Side-chain changes in a minibinder against acylphosphatase

The target is acylphosphatase, with the sequence: MDRAVRIIIHGRVQGVGFRYHARLKGRELKLRGYVRNLPDGSVEVVVRGPQIRIDAFLVFCRRGSPVARVERVEVRELRPGEADGLQGFEIRH

The starting minibinder has the sequence: MAKKRAFVNMEIYSKKGARRVIRALRKLAKKIPGARLEKPQRDPINPDLSYINMPLEAKSSRSLRRNIRAAKRAVKKADPSVKDISHYLLKR

Predicted starting complex, target first:
């Protein structure tokens, strides 16, 4: 049964390869979703898939990319329909 | 009054493009008070991917935004193919 979550990652997380590595991890886990930079300096991920794979992706989010410094991760479960139409796992600009 | 601060950041998927951008931004940082260029980094897994971050500090929001625009123009002039130039404002 697929779940969908919105994740907001705070810290030194832009300009440090977070989105690049998030795409690699999301694709490795066969999750659907996207990752993008937000205007406040945080990173947003929307991800859909089985809970066990989403949990593995959250482990990545708390560690971040090699040069990132992750300070806080917020997670919100999405309502049915909020993550529709996702194909693959992509960086959005 | 407290200074206004921002980061301009980019991720460049070209060693040649990154070198041109770094050169341009070092030059710009010497001209703009309160600007500096953090040591550029390369991704440890993808050697073509460079991370470039330019902290900016100014006495006013108007000056800060002017400096953000100047940095983005310098990047695009140095490497017109760069499409992912971001900035964010720091809260005091």
């Amino acid at each position: 049964m697929d779940r969908a979550v919105r994740i907001i990652i705070h810290g030194r997380v832009q300009g440090v390869g977070f989105r690049y590595h998030a795409r690699l991890k999301g694709r490795e886990l066969k999750l659907r979703g996207y990752v993008r930079n937000l205007p406040d300096g945080s990173v947003e991920v929307v991800v859909r898939g089985p809970q066990i794979r989403i949990d593995a992706f959250l482990v990545f989010c708390r560690r971040g990319s090699p040069v990132a410094r992750v300070e806080r991760v917020e997670v919100r479960e999405l309502r049915p329909g909020e993550a529709d139409g996702l194909q693959g796992f992509e960086i959005r600009h | 009054m407290a200074k206004k601060r921002a980061f301009v950041n980019m991720e460049i998927y070209s060693k040649k493009g990154a070198r041109r951008v770094i050169r341009a931004l070092r030059k710009l940082a010497k001209k703009i008070p309160g600007a500096r260029l953090e040591k550029p980094q390369r991704d440890p897994i993808n050697p073509d991917l460079s991370y470039i971050n330019m902290p900016l500090e100014a006495k006013s929001s108007r000056s800060l935004r002017r400096n953000i625009r100047a940095a983005k123009r310098a990047v695009k002039k140095a490497d017109p193919s760069v499409k992912d130039i971001s900035h964010y404002l720091l809260k005091r």

All structures and binding outcomes here are computed predictions, and none has been tested by experiment.

If the binder takes on a change of Y to R at position 88, its engagement with the target will likely be impaired relative to the parent sequence, the best design so far. On the binder's third strand, Y88 rests against the target's Q14, D40 and G41, whereas R88 only grazes target G11 and R12. Binder S86 gains a hydrogen bond to Q14, but binder N9 loses its own, and binder N53 loses its bond to the backbone of target G15. A flexible, charged chain seems a poor substitute for the broad ring, and Y88 stays.

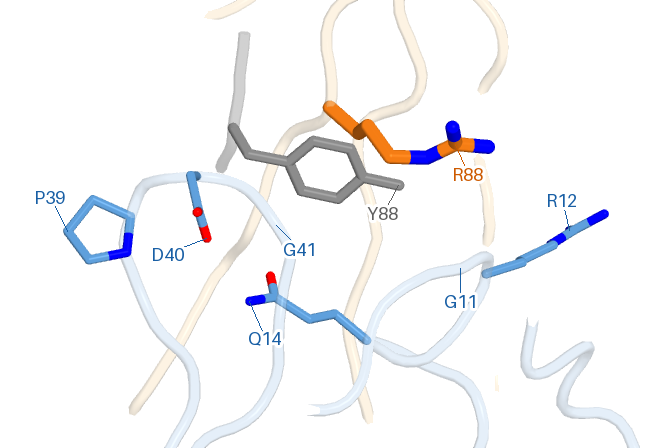
Y to R at position 88 near target R12, Q14, D40 and G41, with the old side chain gray, the new one orange and target residues blue. Only one of the repeated predictions is pictured each time, with dashes for its possible hydrogen bonds; the text goes by what most predictions agree on, which may be fewer bonds.

Once Y to I at position 88 is introduced, the predicted interaction is undermined. I88 reaches only the target's G41. The same hydrogen bonds from binder N9 and N53 disappear, and binder F7 leaves target R12. Hydrophobicity alone apparently cannot replace the reach of tyrosine, so the change is dropped.

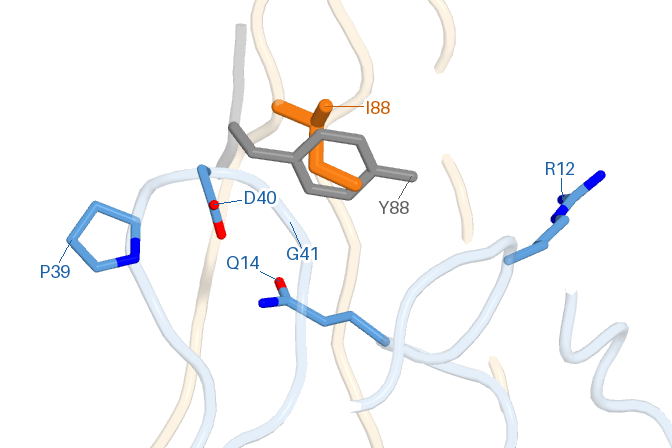
Y to I at position 88, with target Q14, D40 and G41.

What D to Q at position 43 does to predicted binding is weaken it sharply. In the parent sequence, this binder loop residue lies against the target's helical H21 and hydrogen-bonds to it. The variant cannot be placed reliably on the target, so its contacts are unknown. Glutamine is longer and uncharged, which suggests that H21 is better served by a short, acidic partner. D43 is retained.

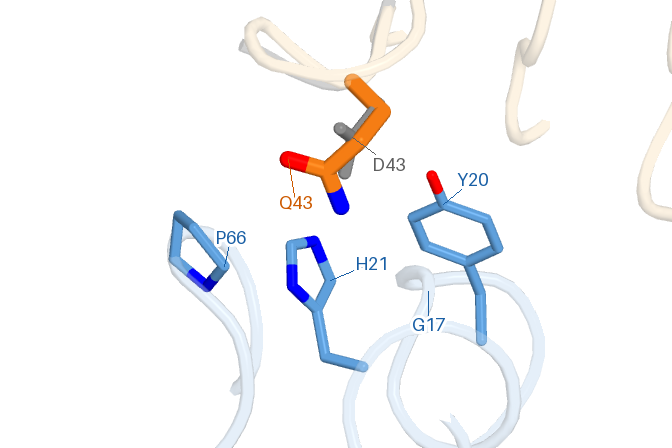
D to Q at position 43, overlaid on the parent's pose, with target Y20, H21 and P66.

For the variant with E to N at position 38 and P to T at position 44, we would expect binding to be weaker than that of the parent sequence. Both are binder loop positions. E38 forms a salt bridge with the target's R12, and P44 sits against target P66; their replacements hardly reach these partners, and binder F7 also loses R12. The missing charge or the missing proline ring could be responsible, and neither change is kept.

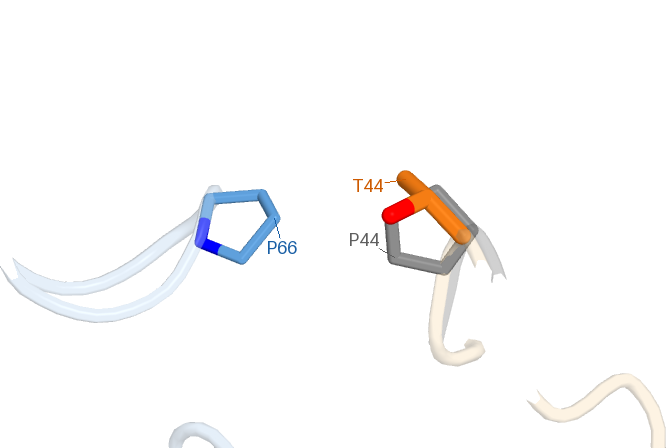
P to T at position 44, with target P66.

The variant with E to L at position 11 and D to Q at position 84 is predicted to lose much of its affinity. From the binder's first strand, E11 hydrogen-bonds to the backbone of the target's G15, V16 and G17 and forms a salt bridge with target R19. Binder loop residue D84 also pairs with R19 and hydrogen-bonds to target H93. No dependable complex emerges for the variant. Leucine's side chain cannot hydrogen-bond and both negative charges are gone, but the two effects cannot be separated. The parent sequence stands.

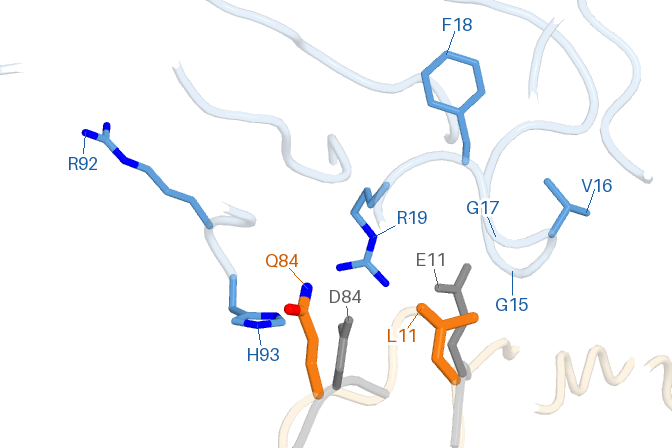
E to L at position 11 and D to Q at position 84, overlaid on the parent's pose, with target G15 to R19 and H93.

If the binder takes on Y to N at position 88, its engagement will likely be impaired. N88 merely brushes the target's Q14, D40 and G41, and binder N9, N53 and S86 lose their hydrogen bonds to target Q14, G15 and N37, respectively. The N9 and N53 bonds also vanish with arginine and isoleucine here, so the ring may steady the surrounding interface. Y88 remains.

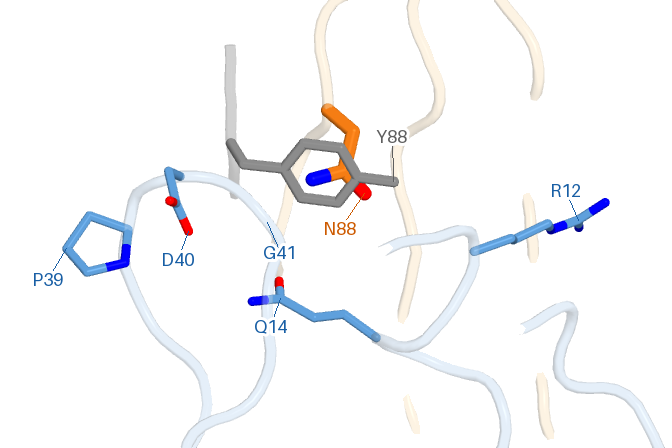
Y to N at position 88, with target Q14, D40 and G41.

Once N to P at position 46 is introduced, the predicted interaction is severely undermined. N46, in a binder loop, lies against the target's Y20, which P46 scarcely meets. The losses spread: binder N9 and S86 give up their hydrogen bonds to target Q14 and N37, and binder D84 no longer nestles against target H93. Proline restricts the backbone and may reshape the loop enough to shift the whole binder. The change is discarded.

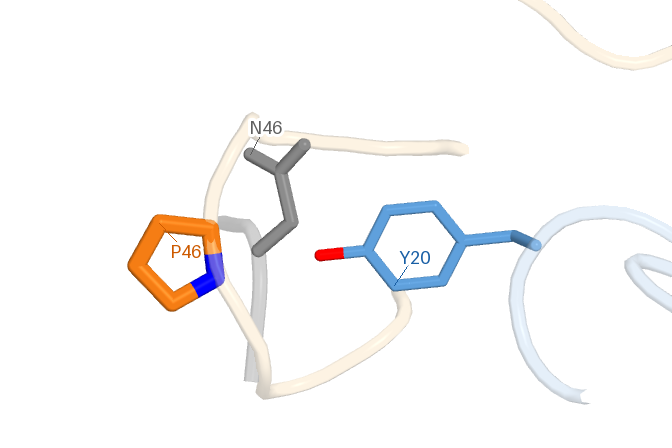
N to P at position 46, with the parent overlaid on the variant's pose, beside target Y20.

What I to L at position 45 does to predicted binding is leave it about as it is. Both side chains lean on the target's H21 from the binder loop. They share a size and a nonpolar character, and this contact appears indifferent to their branching. With no clear gain, I45 stays.

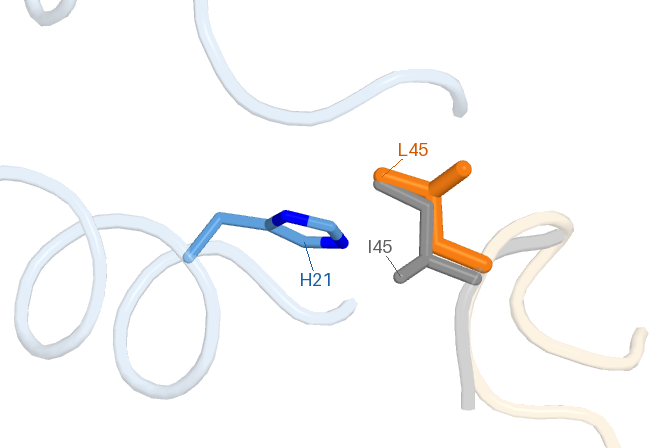
I to L at position 45, with target H21.

For the variant with E to Y at position 11, we would expect binding to be far weaker than that of the parent sequence. Its position on the target is uncertain, but this time the change at position 11 acts alone. A carboxylate suits the backbone NH groups of a loop such as the target's G15 to G17, and a bulky, neutral ring probably cannot take its place. E11 is kept.

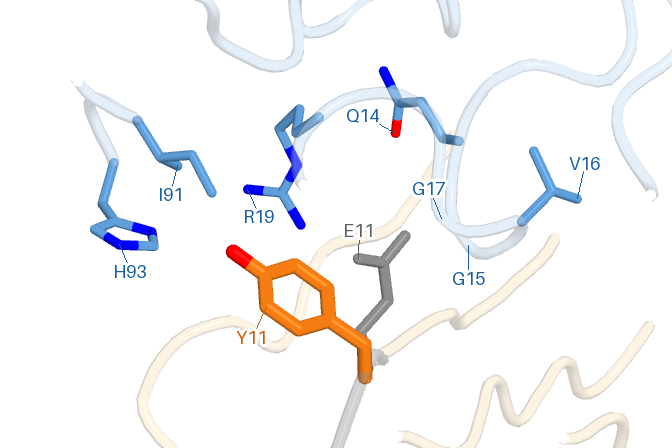
E to Y at position 11, overlaid on the parent's pose, with target G15, V16, G17 and R19.

The variant with D to H at position 43 and D to N at position 84 is predicted to lose a great deal of affinity. The acidic partners of the target's H21 and of its R19 and H93 are replaced together, and no trustworthy binding arrangement is found. The result agrees with the earlier sensitivity of position 43, though it isolates neither change. Both are set aside.

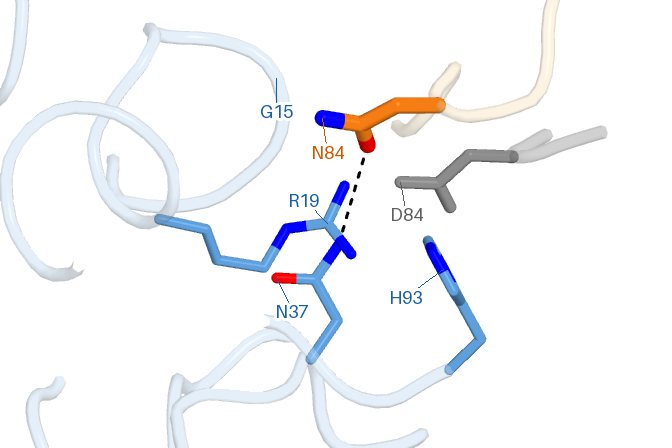
D to N at position 84, with target R19 and H93.

If the binder takes on Y to L at position 51, its engagement will likely be enhanced. On the binder's second strand, Y51 covers the target's G15, V16, G17 and V67, while L51 sits mainly against G15 and V16. The smaller footprint does not itself explain the gain; a compact nonpolar group may simply fit this target loop more comfortably. This variant becomes the parent sequence.

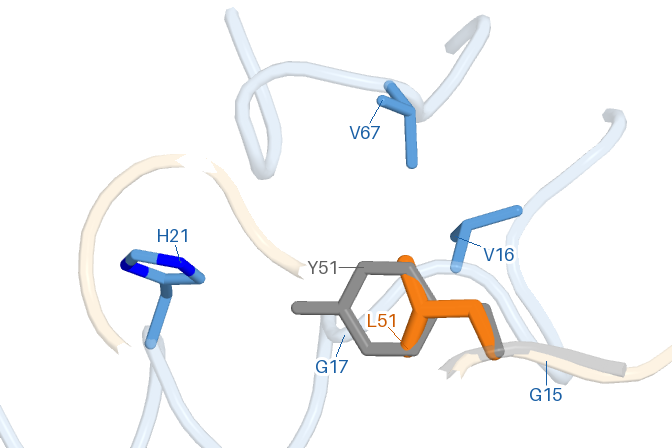
Y to L at position 51, with target G15, V16, G17 and V67.

Once Q to F at position 41 is introduced, the predicted interaction is badly undermined. In the new parent sequence, binder loop residue Q41 only skims the target's V67. F41 makes firm contact with it, and binder Y88 gains a hydrogen bond to target E71. However, binder N9 loses its hold on target Q14, and binder Y13 parts from target Y20. The ring appears to win a local contact by displacing the binder elsewhere, and Q41 stays.

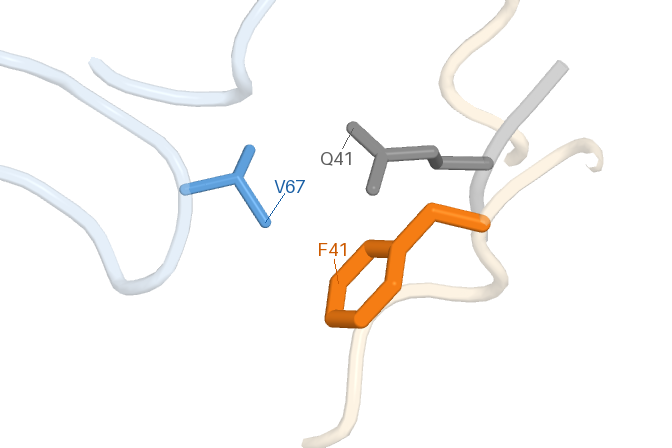
Q to F at position 41, with target V67.

What F to R at position 7 does to predicted binding is strengthen it. F7, on the binder's first strand, rests against the target's R12, and R7 brings a second positive charge close to that residue. Like charges normally repel, so the contacts do not account for the result, although arginines can stack against each other. R7 joins L51 in the parent sequence.

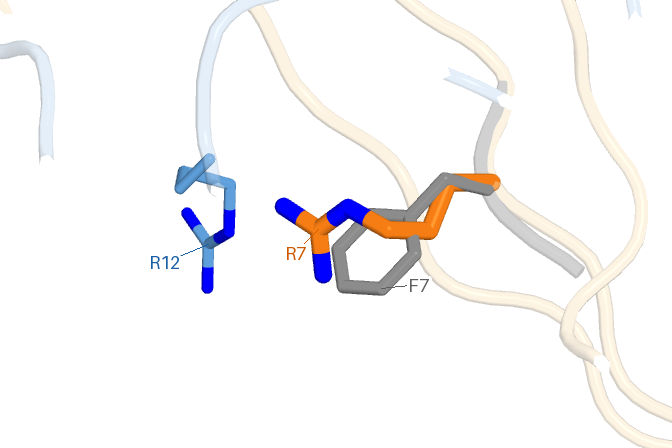
F to R at position 7, with target R12.

For the variant with Y to N at position 88, now alongside R7 and L51, we would expect binding to be weaker than that of the parent sequence. N88 contacts the target's G41 but gives up Q14 and D40. Binder N9 also draws away from target G15, and binder L51 loses a contact it has with target V67 in this parent. The preference for tyrosine holds in both backgrounds, and Y88 stays.

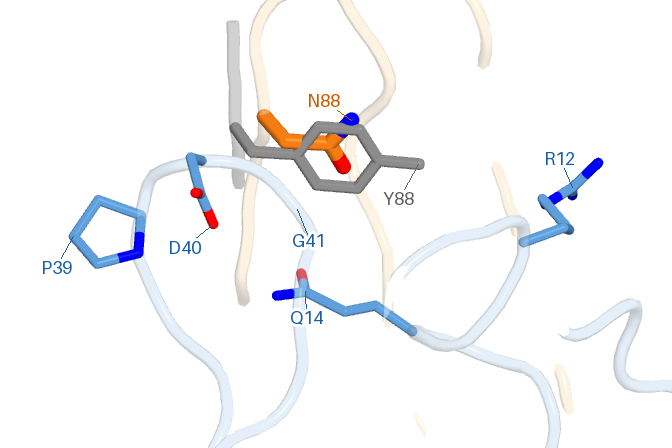
Y to N at position 88, with target R12, Q14, D40 and G41.

The variant with D to S at position 84 and L to P at position 89 is predicted to gain affinity. S84 gives up the salt bridge to the target's R19, but keeps contact with target H93 and forms a hydrogen bond to it that this parent lacks. On the third strand, L89 is only marginally in touch with target P39, as is P89 with P39 and D40. Binder K83 now meets H93 and binder N9 bonds to the backbone of target G15, while binder E11 loses its salt bridge to R19. Pairing with R19 thus seems dispensable here. Neither change can be credited alone, and both enter the parent sequence.

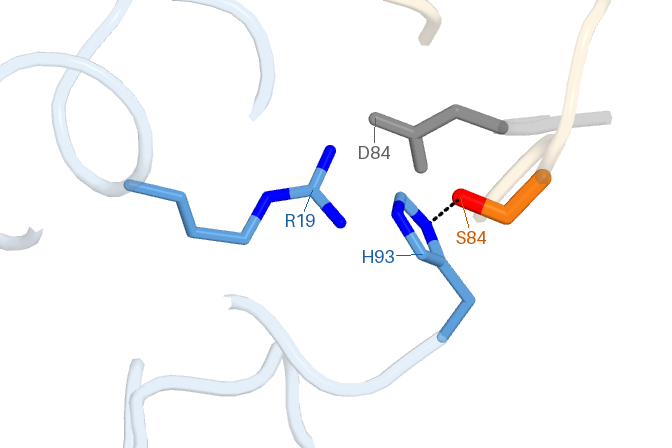
D to S at position 84, with target R19 and H93.

If the binder takes on N to F at position 53, its engagement will likely be greatly impaired. From the second strand, N53 hydrogen-bonds to the backbone of the target's G15; F53 cannot, and lies against target V16 instead. Binder N9 trades its existing hold on target Q14 for a bond to that residue's backbone, and binder R7 loses its contact with target R12. Binder E11 regains target R19 and binder S86 bonds to Q14, but these gains do not compensate. The glycine-rich target loop seems to need a small polar partner here, and N53 is retained.

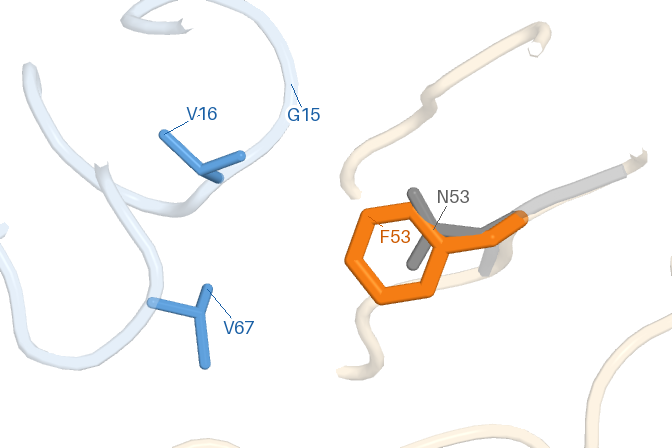
N to F at position 53, with the parent overlaid on the variant's pose, beside target G15, V16 and V67.

The best design overall carries R7, L51, S84 and P89, and is predicted to bind far better than the starting design, with a confidently modelled interface. Its sequence is: MAKKRARVNMEIYSKKGARRVIRALRKLAKKIPGARLEKPQRDPINPDLSLINMPLEAKSSRSLRRNIRAAKRAVKKADPSVKSISHYPLKR

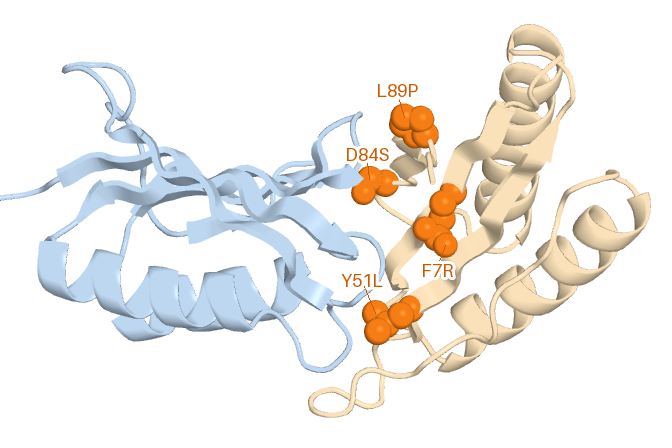
The final complex, with the target pale blue, the binder pale orange and the changed side chains as orange spheres.

The predictions favor a binder that meets the target's Q14 to G17 loop with hydrogen bonds, from an acid at position 11 and small amides at 9 and 53, with a compact leucine at 51 alongside. They favor tyrosine at 88 across target Q14, D40 and G41. Target Y20 and H21 are served by the binder's Y13, D43, N46 and L49, with either isoleucine or leucine at 45. Binder E38 and P44, tested only together, face target R12 and P66, and arginine is preferred to phenylalanine at 7 despite its charge. Serine at 84, accompanied by proline at 89, suits target H93 without needing a salt bridge to R19. The predictions argue against aromatic rings at 11, 41 and 53, proline at 46, and giving up D43 or Y88. A new nonpolar contact is unlikely to pay if it disturbs the hydrogen bonds to the target's glycine-rich loop.